The target was a glutaredoxin from Lachnospiraceae.

Target sequence: MRVTLIGSHLCPDTVAAMNRLLAEGAEIEYKDILSCHRDLREYLNLRDNSPVFDEVRGTDRLGVPCFITEDGTVTLDIADVLGHR

Starting antibody Fv, with the heavy and light chains each numbered sequentially: VH: QVQLVQSGAEVKKPGASVKVSCKASGYNFLSHFIHWVRQAPGQGLEWMGWIIPAIPYSNFAQIFQGRVTLTRDTSISTAYMDLNRLKSDDTAVYYCARLEIDEEEYHIVGMDVWGAGTTVTVSS VL: DIQMTQSPSSLSASVGDRVTITCQASQDIDDYLNWYQQQPGKAPKLLIYDASTLQTGVPSRFSGSGSGTDFTFTISSLQPEDIGTYYCQQNHDGFTFGGGTKLEIK

In silico complex, binder last:
């Protein structure tokens, strides 16, 4: 499976998600929100506009790791990526 | 203080490979990207790629795709740059640099700490 | 593929002169442009980030301005220790350096 992982190398949950996806054989496009301004801006656009982030907006939480599946579905739940339940 | 200490000069023949090391001290090695930049004699700076020490993930300039490998050993706070199938125009000084960020402001600053450079000479 | 074009490629100026270097991006990069100084025989040193923000410890005679595609770096009163090559660098999408401007003291 192919997935975009948006996260931060300073976030333990991002590191755990990367390791879990690698163990499942995923093909990962990783975007760190602190790698360059474009990746930060792309993340902020999602956080500001996607309903997935409704509970995140207005709080101190970042909402990372964030997953984008090959069909373009945005989710904060790795189970949605792993395709079960 | 924050330091990046690079390995010594290398002389190589065309077709060989080189591995340059970059040892970090004075900060948490896992908290910052390490970039690699080279400079051919009399030329400008050329960005090569970066590695994230905390996550085994790296990115490269398109022209180096397939020839450069970036690795690290977190137990000794050291980043490595391997360049293979060397050509004479790979003769350059190779720098490592730390990308400074302001994580409280979610802000990217720039390459604030540089190694002194490693001269790699490729000649027959 | 954001290309950075720097002008002039070299210049010569006297101590006390105002020096201006320009940098042009091939596409809009907002204010995500840095300036580095490389003195002869040394590694580059970050002077300015976000087009106009001085890095800690950098003398106030250095300044930067611009946004979008056109950027300017200025030394208000050139000092002997300012000899070297100056590079712009975008970090909007990837990391691309300009060709450099070699500054000599006459």
């Amino acid at each position: 499976m192919r997935v975009t992982l948006i996260g931060s190398h300073l976030c333990p949950d991002t590191v755990a998600a990367m390791n879990r996806l690698l163990a499942e054989g995923a093909e990962i496009e990783y975007k760190d929100i602190l790698s360059c301004h474009r990746d930060l801006r792309e993340y902020l656009n999602l956080r500001d506009n996607s309903p997935v982030f409704d509970e995140v907006r207005g709080t101190d939480r970042l909402g990372v790791p964030c997953f984008i599946t090959e069909d373009g579905t945005v989710t904060l739940d790795i189970a949605d990526v792993l395709g079960h339940r | 203080q924050v330091q990046l200490v690079q390995s010594g000069a290398e002389v190589k023949k065309p077709g060989a490979s080189v591995k340059v090391s970059c040892k970090a001290s004075g900060y948490n090695f896992l908290s910052h990207f390490i970039h690699w930049v080279r400079q051919a004699p009399g030329q400008g700076l050329e960005w090569m790629g970066w590695i994230i020490p905390a996550i085994p993930y790296s990115n490269f300039a398109q022209i180096f795709q397939g020839r450069v490998t970036l690795t690290r050993d977190t137990s000794i706070s050291t980043a490595y740059m391997d360049l293979n199938r060397l050509k004479s125009d790979d003769t350059a000084v190779y720098y490592c640099a730390r990308l400074e960020i302001d994580e409280e402001e979610y802000h990217i600053v720039g390459m604030d700490v540089w190694g002194a450079g490693t001269t790699v000479t490729v000649s027959s | 593929d954001i290309q950075m074009t720097q002008s002039p490629s070299s210049l010569s100026a006297s101590v006390g002169d105002r020096v201006t270097i320009t940098c042009q991006a091939s596409q809009d990069i907002d204010d995500y442009l840095n300036w580095y100084q490389q003195q002869p025989g040394k590694a580059p040193k970050l002077l300015i980030y976000d087009a106009s923000t001085l890095q800690t410890g950098v003398p106030s005679r250095f300044s930067g301005s611009g946004s979008g595609t056109d950027f300017t770096f200025t030394i208000s009163s050139l000092q002997p220790e300012d000899i070297g090559t100056y590079y712009c660098q975008q970090n909007h999408d990837g990391f691309t350096f300009g060709g450099g401007t070699k500054l000599e003291i006459k």

All structures and effects on binding were computed, so they are presumably reasonable estimates but not measurements.

## Heavy p.Ser31Val

The swap p.Ser31Val, in CDR-H1 of the heavy chain, was predicted to leave binding essentially unchanged from the starting design, which served as the reference. Heavy Ser31 had formed a hydrogen bond to target His9 through its backbone, and valine preserved this bond, as might be expected of an interaction that needs no particular side chain. Valine also packed against target Leu10, while heavy Trp50 came to rest on target Ser35. These additions brought no evident advantage, and serine was retained.

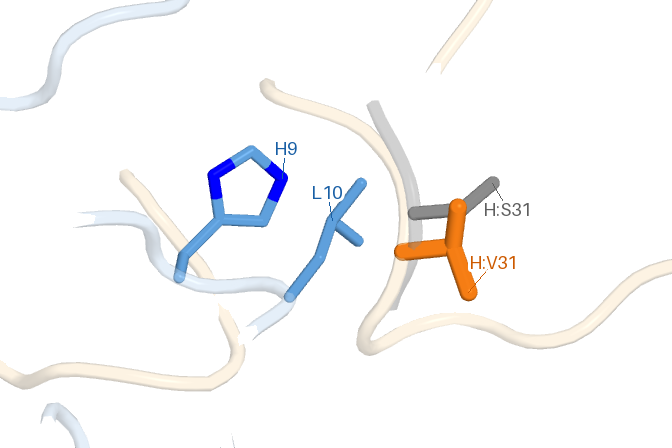
Heavy p.Ser31Val beside target His9 and Leu10, with the old side chain in gray, the new one in orange and the target residues in blue. These views use one predicted model apiece and draw its polar contacts as dashes; some don't hold up in repeat predictions, and the text doesn't count them.

## Heavy p.Phe33Pro

Heavy p.Phe33Pro, also in CDR-H1, was predicted to improve binding. The phenylalanine had lain against target His9, Asp32, Leu34 and Ser35, whereas the compact proline reached only Ser35. However, heavy Trp50, Leu99 and Ile108 all gained packing on that same serine, although a hydrogen bond between the backbones of light Asn91 and target His37 was lost. Removing the bulky ring may have let the surrounding residues close around target Ser35, and proline may also have stiffened the loop. This mutant became the reference.

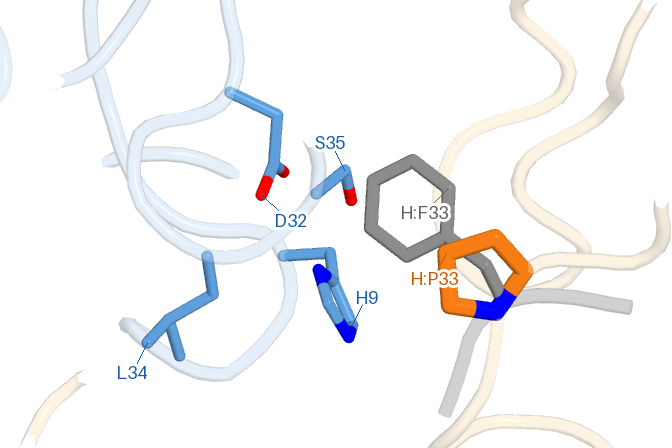
Heavy p.Phe33Pro with target His9, Asp32, Leu34 and Ser35.

## Heavy p.Tyr57Ser

In CDR-H2, the predicted effect of heavy p.Tyr57Ser was neutral. Heavy Tyr57 had both packed against target Tyr30 and hydrogen-bonded to its backbone, while the much shorter serine only grazed that residue. The tyrosine's interactions therefore seemed dispensable in this background, but removing them offered no benefit, and the reference stood.

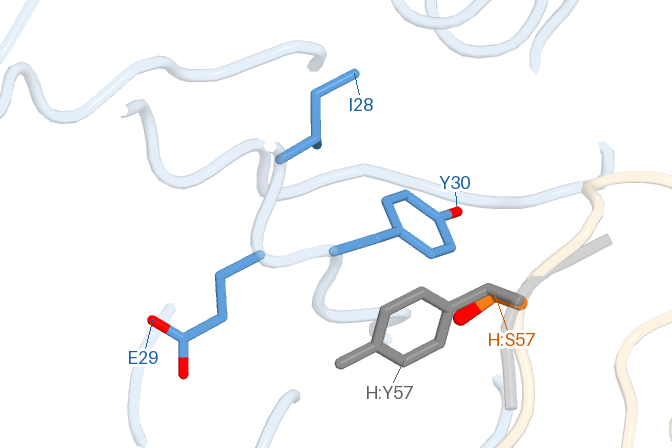
Heavy p.Tyr57Ser near target Ile28, Glu29 and Tyr30.

## Heavy p.Tyr57Ile

At the same position, heavy p.Tyr57Ile gave neither a predicted gain nor a loss. Isoleucine lacked the hydroxyl needed to bond to the backbone of target Tyr30, but it still packed on that residue and also reached target Met18. Nearby, heavy Ile52 lost its contact with target Tyr30. The new nonpolar packing may have roughly balanced what was given up, and the swap was not carried forward.

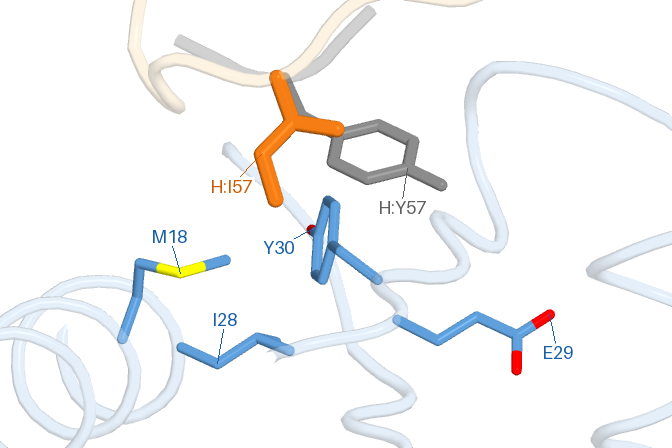
Heavy p.Tyr57Ile with target Met18, Ile28, Glu29 and Tyr30.

## Heavy p.Ile52Val and light p.Phe95Ile

Combining heavy p.Ile52Val in CDR-H2 with light p.Phe95Ile in CDR-L3 made little difference to predicted binding. Heavy Ile52 had contacted target His9, Tyr30 and Asp32, of which the shorter valine kept only His9. Light Phe95 had merely brushed target Ser35, and isoleucine made no consistent contact in its place. Elsewhere, heavy Pro33 gained packing on target His9, and light Asn91 exchanged a hydrogen bond from its backbone to target His37 for packing on that residue. The smaller hydrophobic side chains thus appeared tolerable together, but neither was adopted.

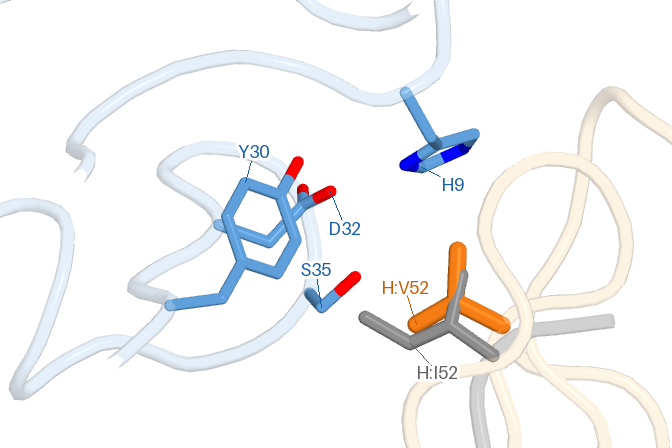
Heavy p.Ile52Val among target His9, Tyr30, Asp32 and Ser35.

## Heavy p.Leu99Arg

The CDR-H3 swap heavy p.Leu99Arg left predicted binding about level with the reference. Arginine maintained the packing that leucine had made on target Ser35 and added a hydrogen bond to its backbone. At the same time, heavy Ile52 lost contact with target Tyr30, and the backbone of light Asn91 no longer bonded to target His37. These losses, or the cost of drawing a charged group away from water, may have offset the new bond. Leucine stayed in place.

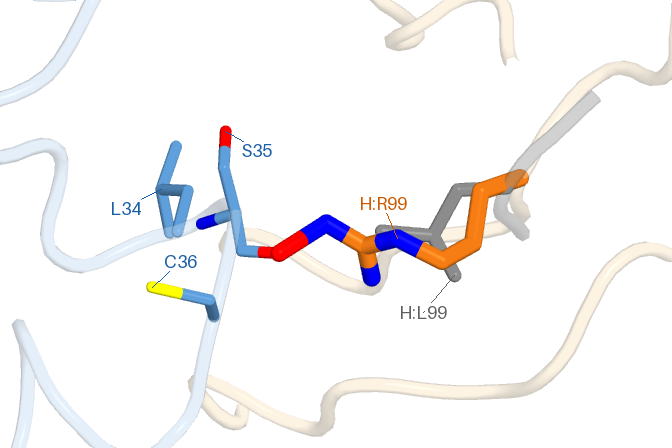
Heavy p.Leu99Arg next to target Leu34, Ser35 and Cys36.

## Heavy p.Ile55Gly and light p.Asp93Lys

The mutant carrying heavy p.Ile55Gly in CDR-H2 and light p.Asp93Lys in CDR-L3 showed a large predicted loss of binding. Heavy Ile55 had occupied a largely nonpolar patch formed by target His9, Val15, Met18 and Tyr30. Light Asp93 had packed on target Arg38 and formed salt bridges with both Arg38 and Arg41. After the swaps, the antibody was modelled in a different orientation, with the glycine only skimming target Leu22 and the lysine in marginal contact with target Leu10 and Pro12.

Glycine removed a hydrophobic anchor, and lysine put a positive charge where an acid had faced the arginines. Either change could plausibly have dislodged the antibody, and their shares could not be separated. Both were discarded.

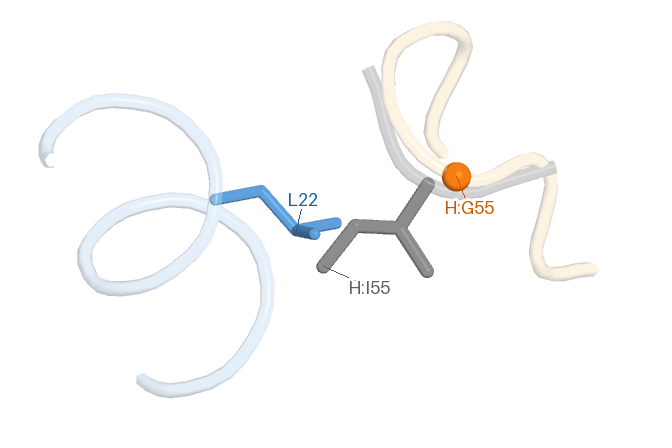
Heavy p.Ile55Gly near target Leu22, with the old binder superimposed on the new pose.

## Heavy p.Ile55Arg

The single swap heavy p.Ile55Arg was predicted to impair binding. Arginine retained contact with target Met18 and formed a hydrogen bond to target Asn19, but it gave up the isoleucine's packing on target His9, Val15 and Tyr30. A polar bond at the edge of this patch was apparently a poor substitute for a branched hydrocarbon seated within it. The reference kept its isoleucine.

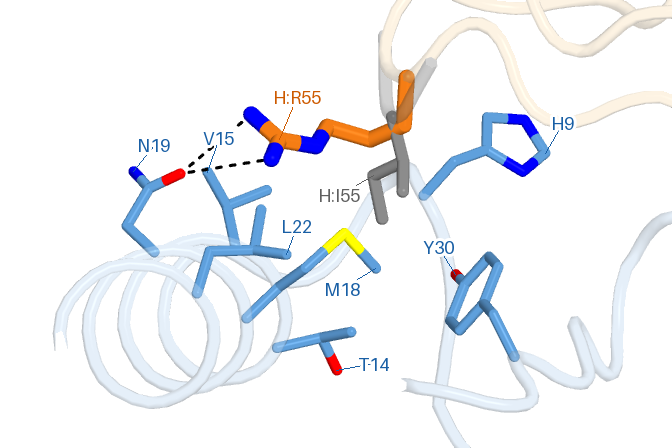
Heavy p.Ile55Arg with target His9, Thr14, Val15, Met18, Asn19, Leu22 and Tyr30.

## Heavy p.Glu103Met

No appreciable change in binding was predicted for heavy p.Glu103Met in CDR-H3. Glutamate and methionine both packed on target Leu10. Although methionine is chemically the more natural partner for a leucine, it found no additional contact, suggesting that greater hydrophobicity alone offered little here. The swap was set aside.

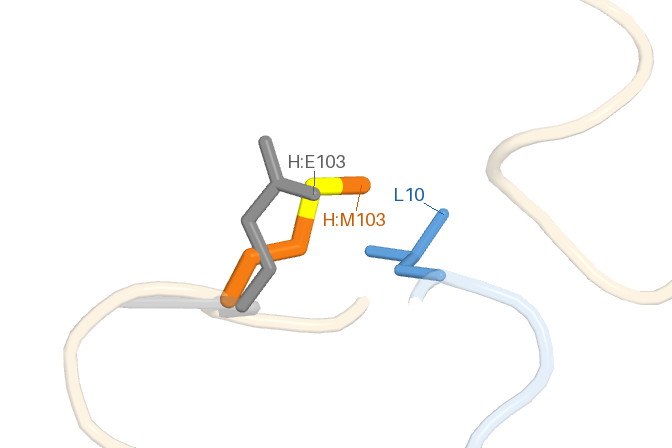
Heavy p.Glu103Met beside target Leu10.

## Heavy p.His107Leu

Further along CDR-H3, heavy p.His107Leu was predicted to boost binding. Neither histidine nor leucine made a persistent contact with the target, and the only new interaction was between heavy Pro33 and target His9. The contacts did not readily explain the result. An indirect effect on loop shape was possible, since the position lay between the target-binding residues heavy Tyr106 and Ile108. This mutant, which also carried heavy Pro33, became the reference.

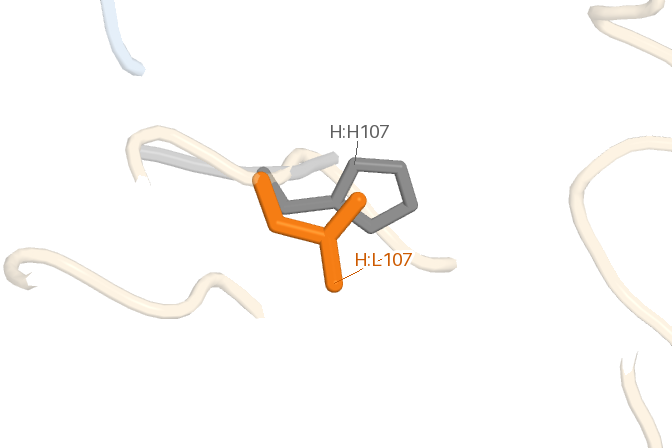
Heavy p.His107Leu, with no target residue near enough to be drawn.

## Heavy p.Ala54Gly and p.Glu103Ala

For heavy p.Ala54Gly in CDR-H2 together with heavy p.Glu103Ala in CDR-H3, the predicted effect was positive. Glycine, like the alanine before it, only brushed target His9 and Val15. Heavy Glu103 had packed on target Leu10 and Leu34 in the reference, and alanine kept only Leu34.

Other changes spread across the interface. Heavy Trp50 gained packing on target Cys36, heavy Ile55 on target Thr14, and heavy Pro56 on target Met18. Meanwhile, heavy Pro33 lost its packing on target His9 and Ser35, and heavy Tyr57 lost its hydrogen bond to the backbone of target Tyr30. The backbone freedom of glycine may have helped CDR-H2 settle against the target helix, but neither swap was tested alone, so the credit belonged to the pair. Both entered the reference.

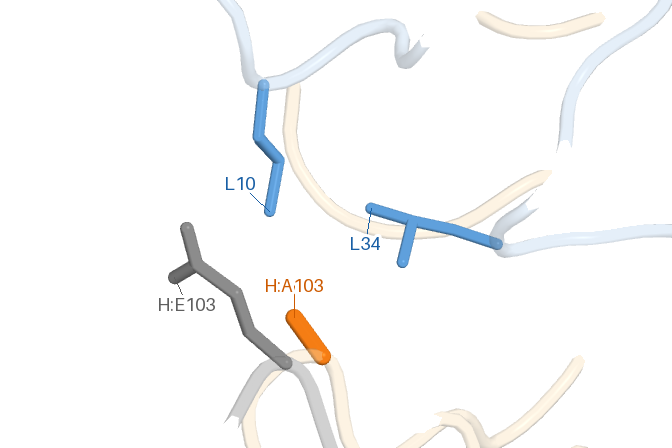
Heavy p.Glu103Ala with target Leu10 and Leu34.

## Heavy p.Ile52Phe

Heavy p.Ile52Phe was predicted to diminish binding sharply. Phenylalanine kept the isoleucine's contacts with target His9 and Asp32 and extended to Ser35. New packing also appeared between heavy Tyr57 and target Met18, heavy Ile101 and target Leu34, and heavy Tyr106 and target Leu40. However, heavy Trp50, Pro56 and Leu99 lost their respective contacts with target Cys36, Leu22 and Ser35.

Since valine had been tolerated here in a double mutant, the ring was probably too bulky, shifting its neighbours into a poorer fit despite the added contacts. The swap was rejected.

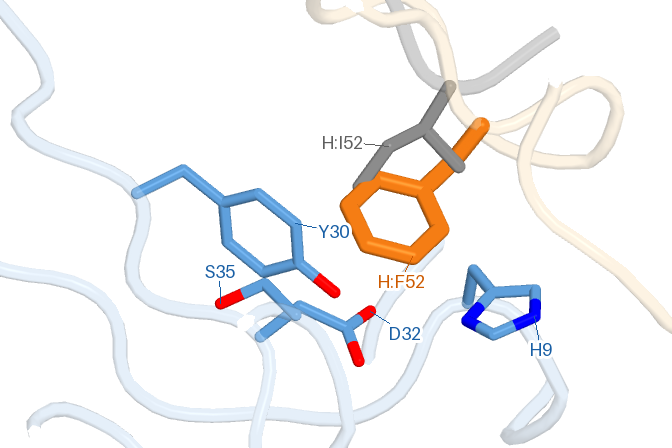
Heavy p.Ile52Phe among target His9, Tyr30, Asp32 and Ser35.

## Heavy p.Leu30Ile

The CDR-H1 swap heavy p.Leu30Ile was neutral for predicted binding. Both isomers made only glancing contact with target His9 and Leu10, so moving the branch point of this peripheral side chain presumably altered little. The reference was unchanged.

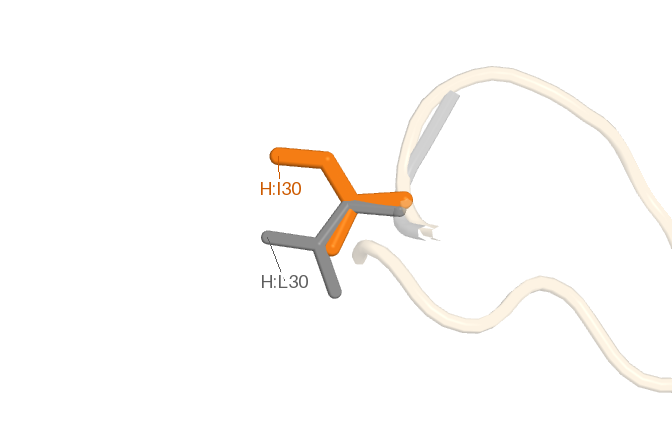
Heavy p.Leu30Ile, with no target residue lying close enough to appear.

## Heavy p.Tyr57Val

Heavy p.Tyr57Val produced a predicted loss of binding. Valine still packed on target Tyr30, as tyrosine had, but the adjacent heavy Pro56 lost contact with target Met18 and Leu22, and heavy Trp50 with target Cys36. New packing of heavy Pro33 on target Ser35 and heavy Ile101 on target Leu34 apparently did not compensate, nor did a hydrogen bond from the backbone of light Asn91 to target His37.

Serine and isoleucine had been tolerated here earlier, so a general need for an aromatic ring was unlikely. Tyrosine may instead have supported the arrangement that CDR-H2 adopted in the newer reference, although an effect specific to valine could not be excluded. Tyrosine was retained.

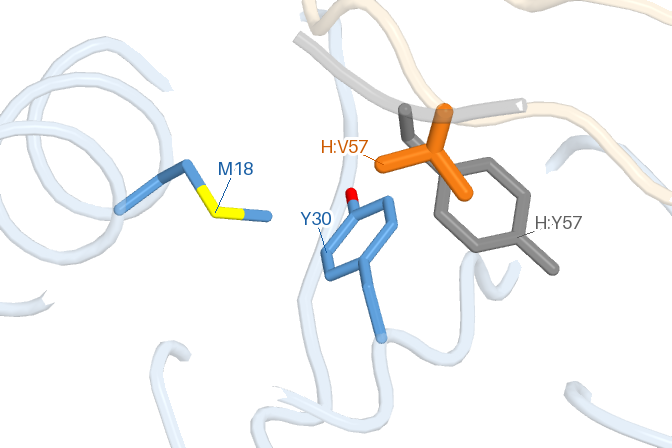
Heavy p.Tyr57Val beside target Met18 and Tyr30.

## Heavy p.Ile55Val and p.Ile108Pro

Pairing heavy p.Ile55Val in CDR-H2 with heavy p.Ile108Pro in CDR-H3 had a negative predicted effect. Valine held on to target His9, Met18 and Tyr30 but no longer reached Thr14 or Val15. Proline kept target Ser35, Cys36 and His37 but lost Leu34. Packing also disappeared between heavy Ala103 and target Leu34, heavy Tyr106 and target Leu62, and light Asn91 and target His37, while heavy Ile52 and Ile101 gained contact with target Tyr30 and Leu34, respectively. Thinner hydrophobic coverage at either site, or a proline-induced change in CDR-H3, could have been responsible. Neither swap was kept.

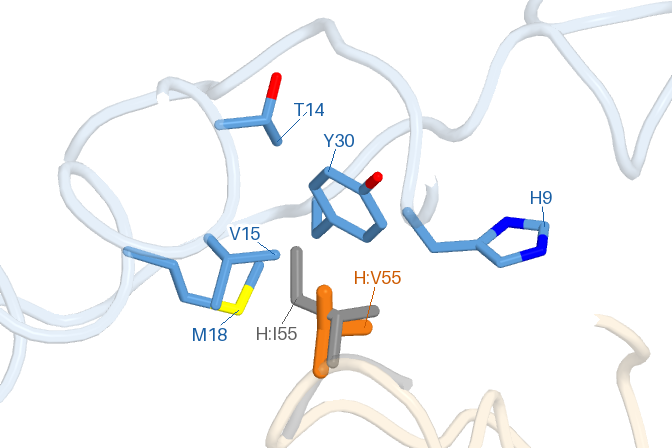
Heavy p.Ile55Val with target His9, Thr14, Val15, Met18 and Tyr30.

## The final design

The best design carried heavy p.Phe33Pro, p.Ala54Gly, p.Glu103Ala and p.His107Leu, with the light chain unaltered. It showed a large predicted gain in binding over the starting design, and its interface was modelled with confidence.

Final sequence: VH: QVQLVQSGAEVKKPGASVKVSCKASGYNFLSHPIHWVRQAPGQGLEWMGWIIPGIPYSNFAQIFQGRVTLTRDTSISTAYMDLNRLKSDDTAVYYCARLEIDAEEYLIVGMDVWGAGTTVTVSS VL: DIQMTQSPSSLSASVGDRVTITCQASQDIDDYLNWYQQQPGKAPKLLIYDASTLQTGVPSRFSGSGSGTDFTFTISSLQPEDIGTYYCQQNHDGFTFGGGTKLEIK

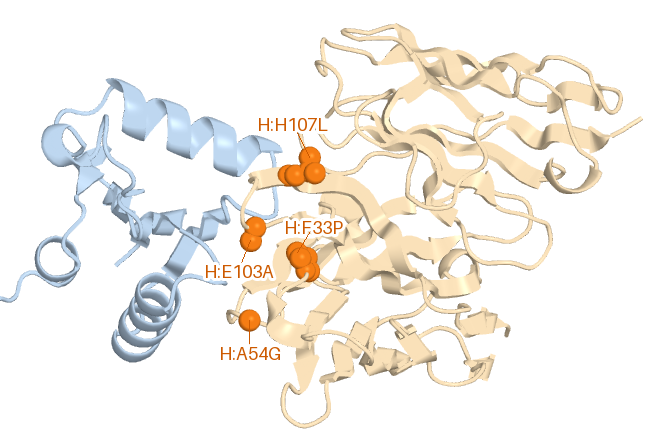
The whole final complex, with the target in pale blue, the binder in pale orange and the side chains that differ from the start as orange spheres.

Taken together, the predictions favored a branched hydrophobic residue at heavy position 55, where isoleucine covered target His9, Thr14, Val15, Met18 and Tyr30. Heavy Pro56 extended this surface to target Met18 and Leu22, and heavy Tyr57 lay against target Tyr30. Heavy position 52 suited a medium-sized aliphatic side chain beside target His9 and Asp32. The target stretch from Ile33 to His37 was held mainly by the aromatic and aliphatic heavy residues Trp50, Leu99, Ala103, Tyr106 and Ile108, with light Tyr32 and Asn91 against target His37. Light His92 engaged target Arg41, and the acidic light Asp93 complemented target Arg38 and Arg41, although that charge was never tested alone.

Around these anchors, the predictions favored proline at heavy position 33, leucine at heavy 107, and glycine with alanine at heavy 54 and 103, none of which added direct contacts of its own. They argued against an aromatic ring at heavy 52, arginine at heavy 55 and, in the final background, valine at heavy 57. They also disfavored shortening heavy Ile55 in combination with either a charge reversal at light 93 or a proline at heavy 108.